# Design review: an antibody Fv against a DUF6626 family protein

The starting design is an antibody Fv that sits across a helical face and a neighboring strand of a DUF6626 family protein from Rhodobacterales. All structures and binding effects described here are computed, not measured.

Target: MLLMESIYKKLKAESLVENAEAFSQKWCNRSRSWYAVQKCSNSDLSVQAAVACLRRSQARLIISHLQRKRLGSAIDAEIETLRDVISCLEAHLRDKHCILSVVPVEVRKPKML

Starting design: VH: QVQLVQSGAEVKKPGSSVKVSCKASGGSFSKYPLSWVRQAPGQGLEWMGWILSYVNVTNYAQKFQGRVIITADESSNTAYMELNSLKSEDTAVYYCAKSRGPLVLIGGRLHLGALGIWGQGTMVTVSS VL: DIVLTQTPLSLPVSLGDQASISCRSSQSLVDDYGENWLHWYLQKPGQSPKLLIYKASNRASGVPDRFSGSGSGTDFTLKISRVEAEDLGVYFCSQSYEIEDITFGAGTKLELK

Predicted complex (target, then binder):
Amino acid sequence: MLLMESIYKKLKAESLVENAEAFSQKWCNRSRSWYAVQKCSNSDLSVQAAVACLRRSQARLIISHLQRKRLGSAIDAEIETLRDVISCLEAHLRDKHCILSVVPVEVRKPKML
Amino acid sequence: QVQLVQSGAEVKKPGSSVKVSCKASGGSFSKYPLSWVRQAPGQGLEWMGWILSYVNVTNYAQKFQGRVIITADESSNTAYMELNSLKSEDTAVYYCAKSRGPLVLIGGRLHLGALGIWGQGTMVTVSS
Amino acid sequence: DIVLTQTPLSLPVSLGDQASISCRSSQSLVDDYGENWLHWYLQKPGQSPKLLIYKASNRASGVPDRFSGSGSGTDFTLKISRVEAEDLGVYFCSQSYEIEDITFGAGTKLELK
Repeated sequence: MLLMESIYKKLKAESLVENAEAFSQKWCNRSRSWYAVQKCSNSDLSVQAAVACLRRSQARLIISHLQRKRLGSAIDAEIETLRDVISCLEAHLRDKHCILSVVPVEVRKPKML
Repeated sequence: QVQLVQSGAEVKKPGSSVKVSCKASGGSFSKYPLSWVRQAPGQGLEWMGWILSYVNVTNYAQKFQGRVIITADESSNTAYMELNSLKSEDTAVYYCAKSRGPLVLIGGRLHLGALGIWGQGTMVTVSS
Repeated sequence: DIVLTQTPLSLPVSLGDQASISCRSSQSLVDDYGENWLHWYLQKPGQSPKLLIYKASNRASGVPDRFSGSGSGTDFTLKISRVEAEDLGVYFCSQSYEIEDITFGAGTKLELK
């Protein structure tokens, strides 16, 4: 499964994105058809699309955390999903594109007991 | 090392607005939170809000919500704080301050780093 | 809001004395990694605040080793082993445990007897 497909499904399951066209435009900063074209050609995230998606995921994570004060624990699943998406995008940029990013959000793994 | 240089002192009338600038040199602040903190004469420190310009997110202290606007211009490496509907109680020194590092997510909670670098401060006097 | 209570509010000293300043938080500041999001600042007369100690016990760059921080959870202490003239001013504790609730203690003025 392509990374972009895994990320799209995770975001859609949390209602963070409504369809593949919105994922292409709003999360990856690409044309409406980008996801469908990439999936058809078995092509995954480019550097530009991965950086756009990472930046959007980080922004949404911060906003979701601020909403947690108002909404309580109902938003915890959304926060966990965004943590996972950010980690996957960072790994993709590092492993596939050799980009060591300085990111505005440092995600740390939970401490083992 | 990053240095923060703020705009000069201002004298304002009640009901007006002020916009203070904070220019960074020696590095970018965009990936680390930049806070605004004020200090009334003879008083303690009061946090007003922060901006994380790389992702275009702001957060304001509840006391200032609706009166403060924090912005940044990445091309000039400059942040701004605008405070509207000024009252005499807004007379203070206004500081910008950059966090030491990025936001840190641990156990589903976001933490803000200590304010490692401070501007020189901008005196804003509100008098009739 | 997380309230920080500093004691004392005024601390008269002679040069060479040991000084101790307390900061008590209305709620715990320790994270899952055991780090405390409590910081100490010094504001000398006519100057901006400067970071002395971050995360309870870590000295900022350029801070002399006569400054030390300790404590965990709700109770924190800043100590100066031998007060020098350049140490005079107002000391603030501050917490940044949550990104939307940044608060400061009222300050402790360190001054000559």

Numbering is sequential along each chain, and binder residues are labeled heavy or light. In CDR-H3, heavy Leu103 and Leu105 pair their backbones with target Pro104, Glu106 and Arg108, while heavy Leu110 rests on the target helix at Ile62 and His65. CDR-H2 meets that helix and target Pro104. CDR-L1 lies beside target Arg108, and CDR-L3 beside target Leu66 and Lys69.

Each design is built from and compared with the reference, the best design so far, which is initially this one.

## 1. Heavy Y32T/V55I and light Y33L

These changes are predicted to impair binding severely. In the reference, heavy Tyr32 grazes target Val102, heavy Val55 contacts target Arg55 and Ala59, and light Tyr33 hydrogen-bonds to the backbone of target Lys109. A leucine side chain cannot make that bond, but with no reliable pose for this design, the cause stays open.

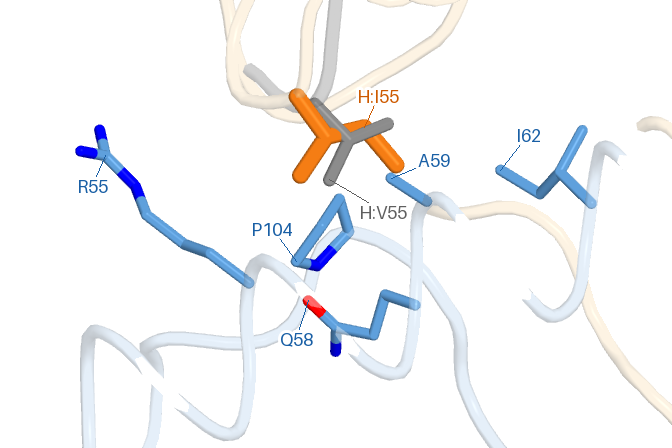
Heavy V55I near target Arg55 and Ala59, with the old side chain gray, the new one orange and target residues blue. These views use one predicted model apiece and draw its polar contacts as dashes; a bond that most other predictions lack is treated as absent in the text.

## 2. Heavy Y32A

Predicted binding is essentially unchanged, and the reference stays. The tyrosine only brushes target Val102 and alanine makes no lasting contact, suggesting that the ring contributes little here.

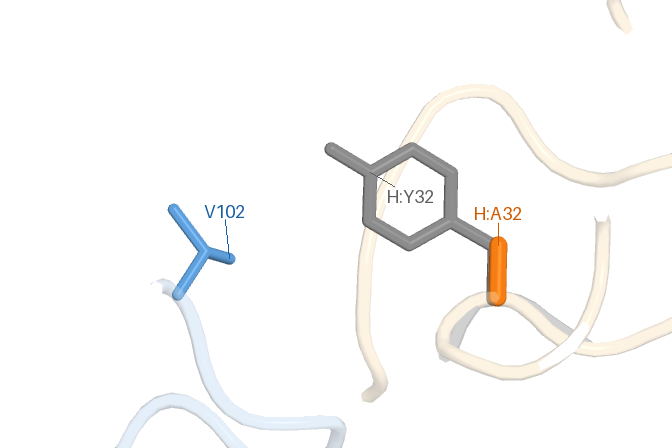
Heavy Y32A beside target Val102.

## 3. Heavy L52F

Phenylalanine is predicted to impair binding greatly. The original leucine lies against target Pro104. A rigid, larger ring may not fit there, though the new complex is too uncertain to confirm this.

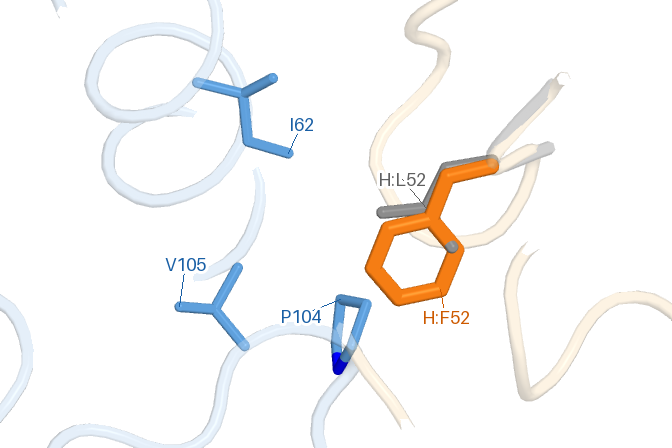
Heavy L52F overlaid on the reference pose, near target Ile62, Pro104 and Val105.

## 4. Light E100T

This change is predicted to improve binding and enters the reference. Threonine keeps the contact with target Leu66 but gives up glutamate's salt bridge to target Lys69, and light Glu98 loses its bridge too. A small neutral residue may be cheaper to bury beside leucine than a carboxylate.

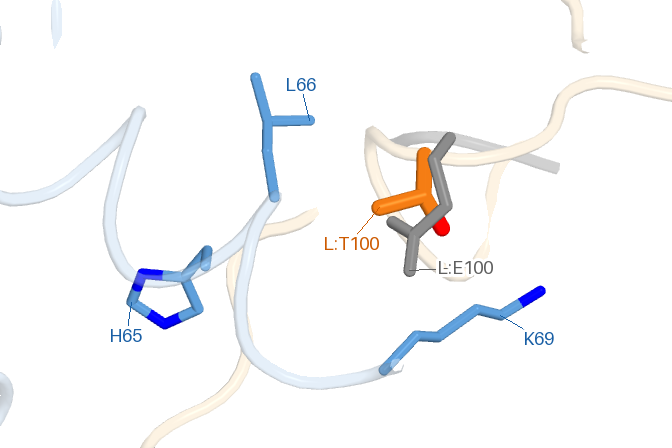
Light E100T with target Leu66 and Lys69.

## 5. Heavy V55L and light Y33E

Together these are predicted to improve binding, and both carry forward. Heavy Leu55 retains valine's contacts and also reaches target Gln58. Light Glu33 trades tyrosine's packing and hydrogen bond for a salt bridge to target Arg108, which light Glu35 relinquishes. Fuller helix coverage, the new charge pairing or both could be responsible.

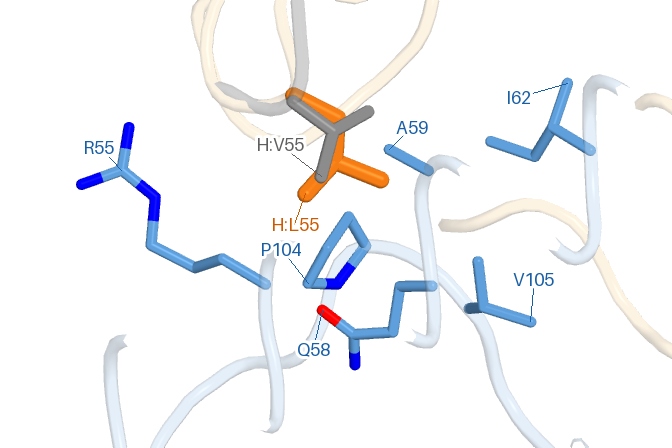
Heavy V55L among target Arg55, Gln58, Ala59 and Pro104.

## 6. Heavy P102L/R109G

The pair is predicted to impair binding. Heavy Leu102 adds target Glu106 to proline's contact with target Pro104, while glycine loses arginine's faint contacts with target His65 and Arg68. Both changes free the backbone, so CDR-H3 may be harder to hold in shape.

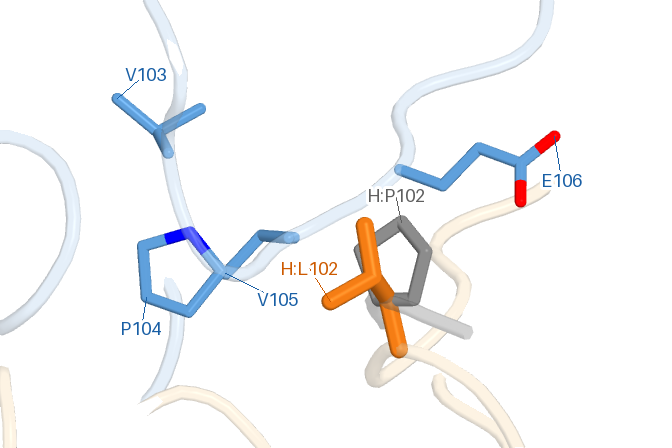
Heavy P102L near target Pro104 and Glu106.

## 7. Heavy Y54N

Asparagine here is predicted to impair binding. It adds a hydrogen bond to target Arg55 and stays against target Pro104, but tyrosine's packing against the arginine disappears. The broad ring seems worth more than the extra polar bond.

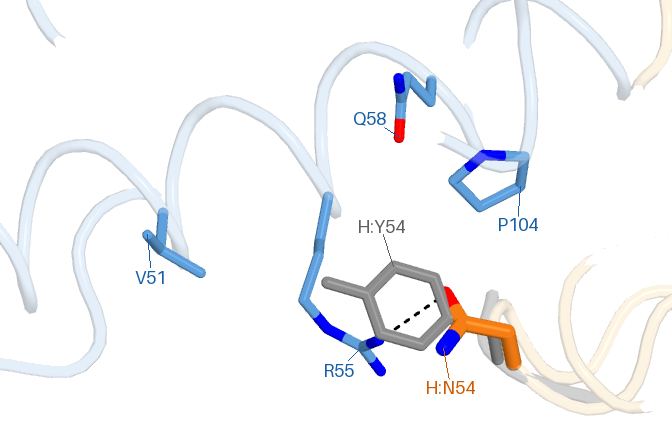
Heavy Y54N with target Arg55 and Pro104.

## 8. Heavy P102L

On its own, this change is predicted to impair binding. Leucine touches target Val103 as well as Pro104, but heavy Leu105 leaves target Leu61 and heavy Tyr32 leaves target Val102. In this background, proline may help position the loop.

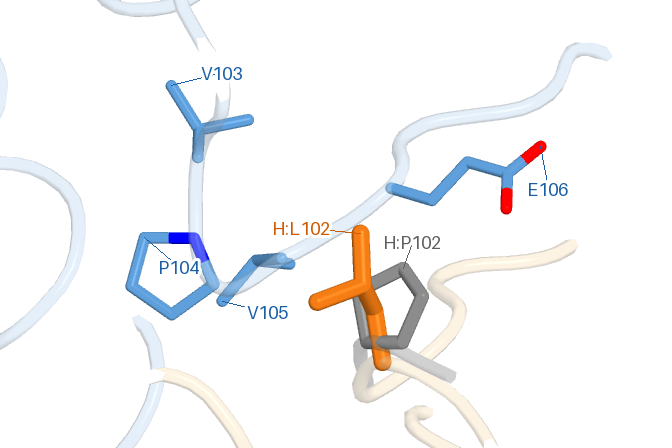
Heavy P102L beside target Val103 and Pro104.

## 9. Heavy L105F/G107F/L110S

The combination is predicted to impair binding. Heavy Phe105 spreads onto target Ile62 and His65 but loses target Arg83, and heavy Phe107 reaches target Pro110. Heavy Ser110 only skims the helix that leucine covered, a loss that may outweigh the added aromatic contacts.

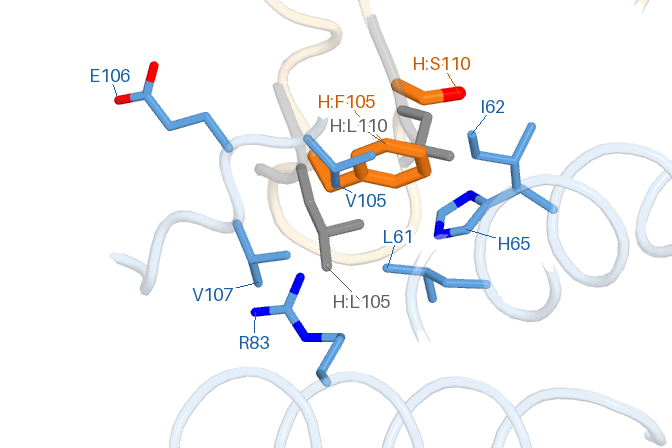
Heavy L105F/L110S around target Ile62, His65 and Arg83.

## 10. Heavy P102L/L105Y/L110Y

This design is predicted to improve binding and becomes the reference. Heavy Tyr105 keeps the backbone pairing and adds hydrogen bonds to target His65 and Arg83. Heavy Tyr110 still covers target Ile62 and His65, extends to target Leu61 and hydrogen-bonds to target Gln58. Heavy Leu102 stays on target Pro104.

Tyrosine's ring and hydroxyl plausibly suit this mixed nonpolar and polar surface. Since heavy P102L alone is unfavorable, the tyrosines are the likelier source of the gain, although the changes may cooperate.

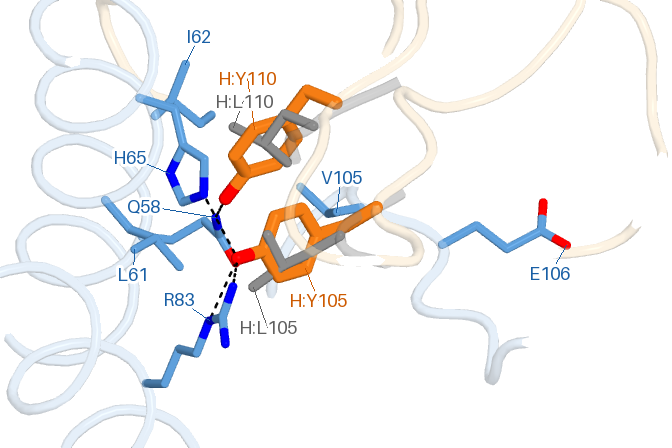
Heavy L105Y/L110Y with target Gln58, Leu61, Ile62, His65 and Arg83.

## 11. Heavy Y105L/I106T

These changes are predicted to impair binding. Heavy Leu105 preserves the strand pairing but lacks tyrosine's hydrogen bonds to target His65 and Arg83. Heavy Thr106 hardly reaches target Arg108, whereas isoleucine runs along target Arg108, Lys109 and Pro110. Light Glu33 also loses its salt bridge, so several losses could contribute.

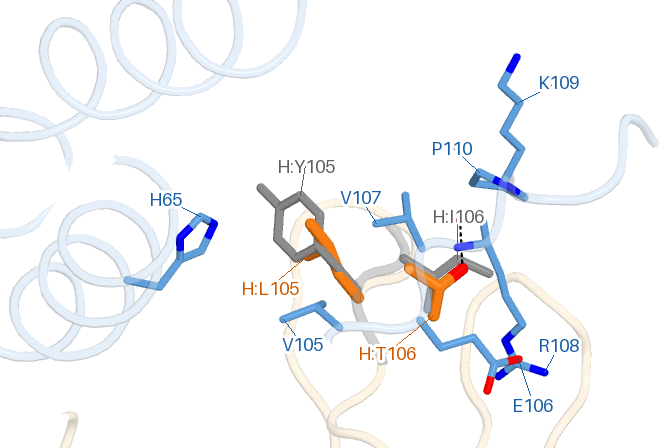
Heavy Y105L/I106T near target His65, Arg108, Lys109 and Pro110.

## 12. Heavy K31L/T58I/Y110N

This set is predicted to impair binding sharply. Heavy Leu31 contacts target Val102 where lysine met target Pro104, and heavy Ile58 loses a marginal contact with target Leu66. Heavy Asn110 gives up the bond to target Gln58 and most of the helix packing. That looks the most costly loss, though this design does not isolate it.

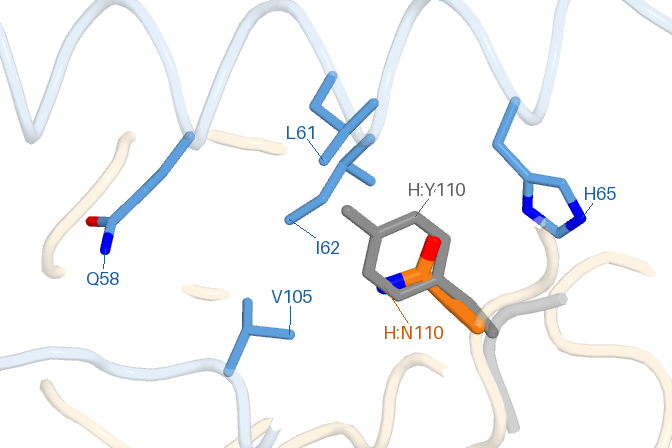
Heavy Y110N facing target Gln58, Ile62 and His65.

## 13. Heavy L102M

Methionine leaves predicted binding about level, so leucine is retained. Both lie against target Pro104, which apparently accepts either flexible nonpolar side chain.

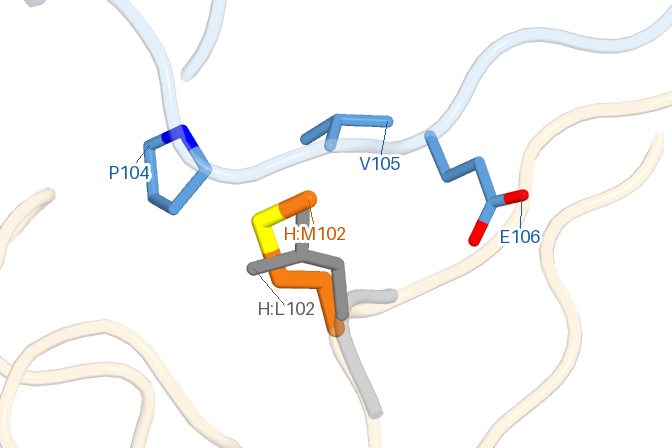
Heavy L102M beside target Pro104.

## 14. Heavy N59F and light E33D

Combined, these are predicted to impair binding. Heavy Phe59 keeps the contact with target Leu66, and light Asp33 keeps the salt bridge to target Arg108, so their own contacts do not explain the result. Light Thr100 comes away from target Leu66, possibly crowded by the new ring.

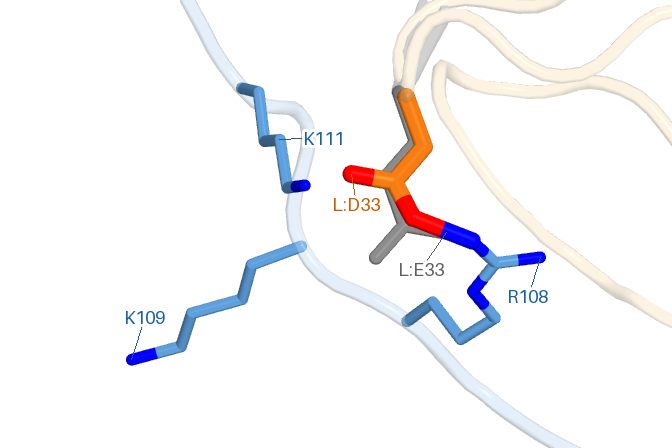
Light E33D near target Arg108, Lys109 and Lys111.

## 15. Heavy Y110Q

This single change is predicted to impair binding strongly. Glutamine still contacts target Ile62 and His65 but loses target Leu61 and the hydrogen bond to target Gln58. A flexible amide appears unable to supply tyrosine's reach and flat surface.

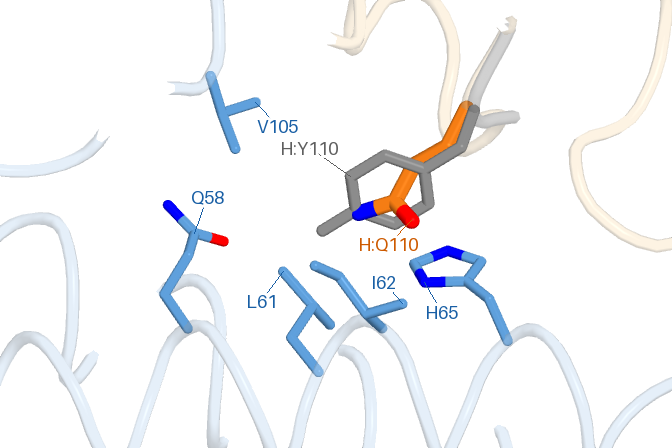
Heavy Y110Q with target Gln58, Leu61, Ile62 and His65.

## 16. Heavy Y110S

Serine is predicted to impair binding by a wide margin. It hydrogen-bonds to target His65, but the ring's packing and the bond to target Gln58 vanish, and heavy Tyr105 loses its own bond to that histidine. A hydroxyl without the ring seems insufficient.

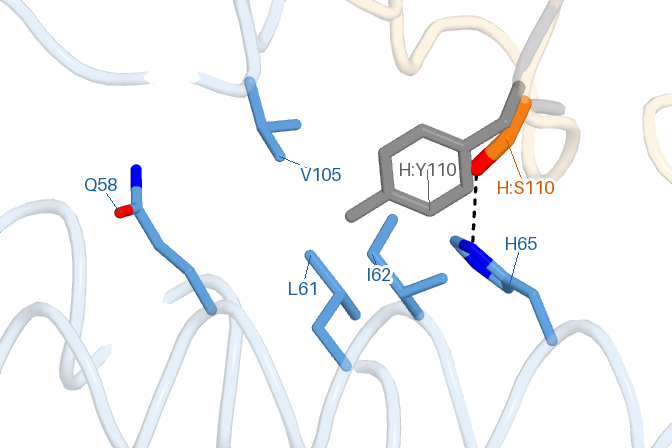
Heavy Y110S near target Gln58, Ile62 and His65.

## The resulting design and what the predictions favor

Design 10 is the best overall, with far better predicted binding than the start. It carries heavy V55L/P102L/L105Y/L110Y and light Y33E/E100T.

Final design: VH: QVQLVQSGAEVKKPGSSVKVSCKASGGSFSKYPLSWVRQAPGQGLEWMGWILSYLNVTNYAQKFQGRVIITADESSNTAYMELNSLKSEDTAVYYCAKSRGLLVYIGGRYHLGALGIWGQGTMVTVSS VL: DIVLTQTPLSLPVSLGDQASISCRSSQSLVDDEGENWLHWYLQKPGQSPKLLIYKASNRASGVPDRFSGSGSGTDFTLKISRVEAEDLGVYFCSQSYEITDITFGAGTKLELK

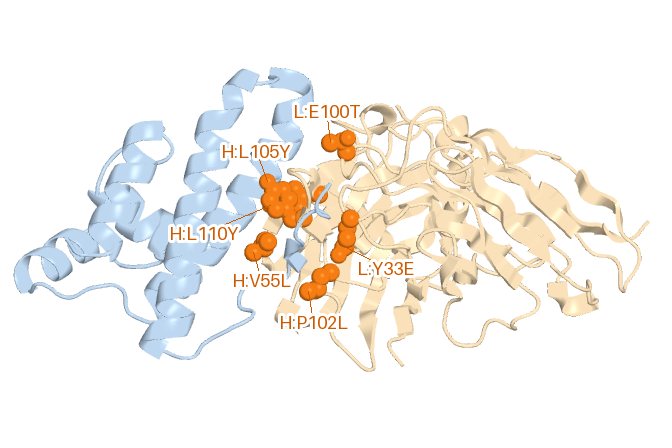
The final complex, with the target pale blue, the binder pale orange and side chains that differ from the start as orange spheres.

The predictions favor a CDR-H3 that pairs its backbone with target Glu106 and Arg108, through heavy Leu103 and Tyr105, while laying tyrosines against the helical face. The clearest evidence is for heavy Tyr110, where single replacements are very costly. Heavy Tyr54 against target Arg55 and neutral light Thr100 beside target Leu66 also have support from single changes.

Support comes only from combined changes for the hydrogen-bonding ring of heavy Tyr105, nonpolar heavy Leu55 and Ile106, and acidic light Glu33 opposite target Arg108. With the CDR-H3 tyrosines present, heavy position 102 takes leucine or methionine about equally well.

The predictions argue against small or amide side chains at heavy position 110, phenylalanine at heavy 52, asparagine at heavy 54, and heavy P102L without the accompanying tyrosines. Overall, they favor polar bonds that come with close packing on the target helix.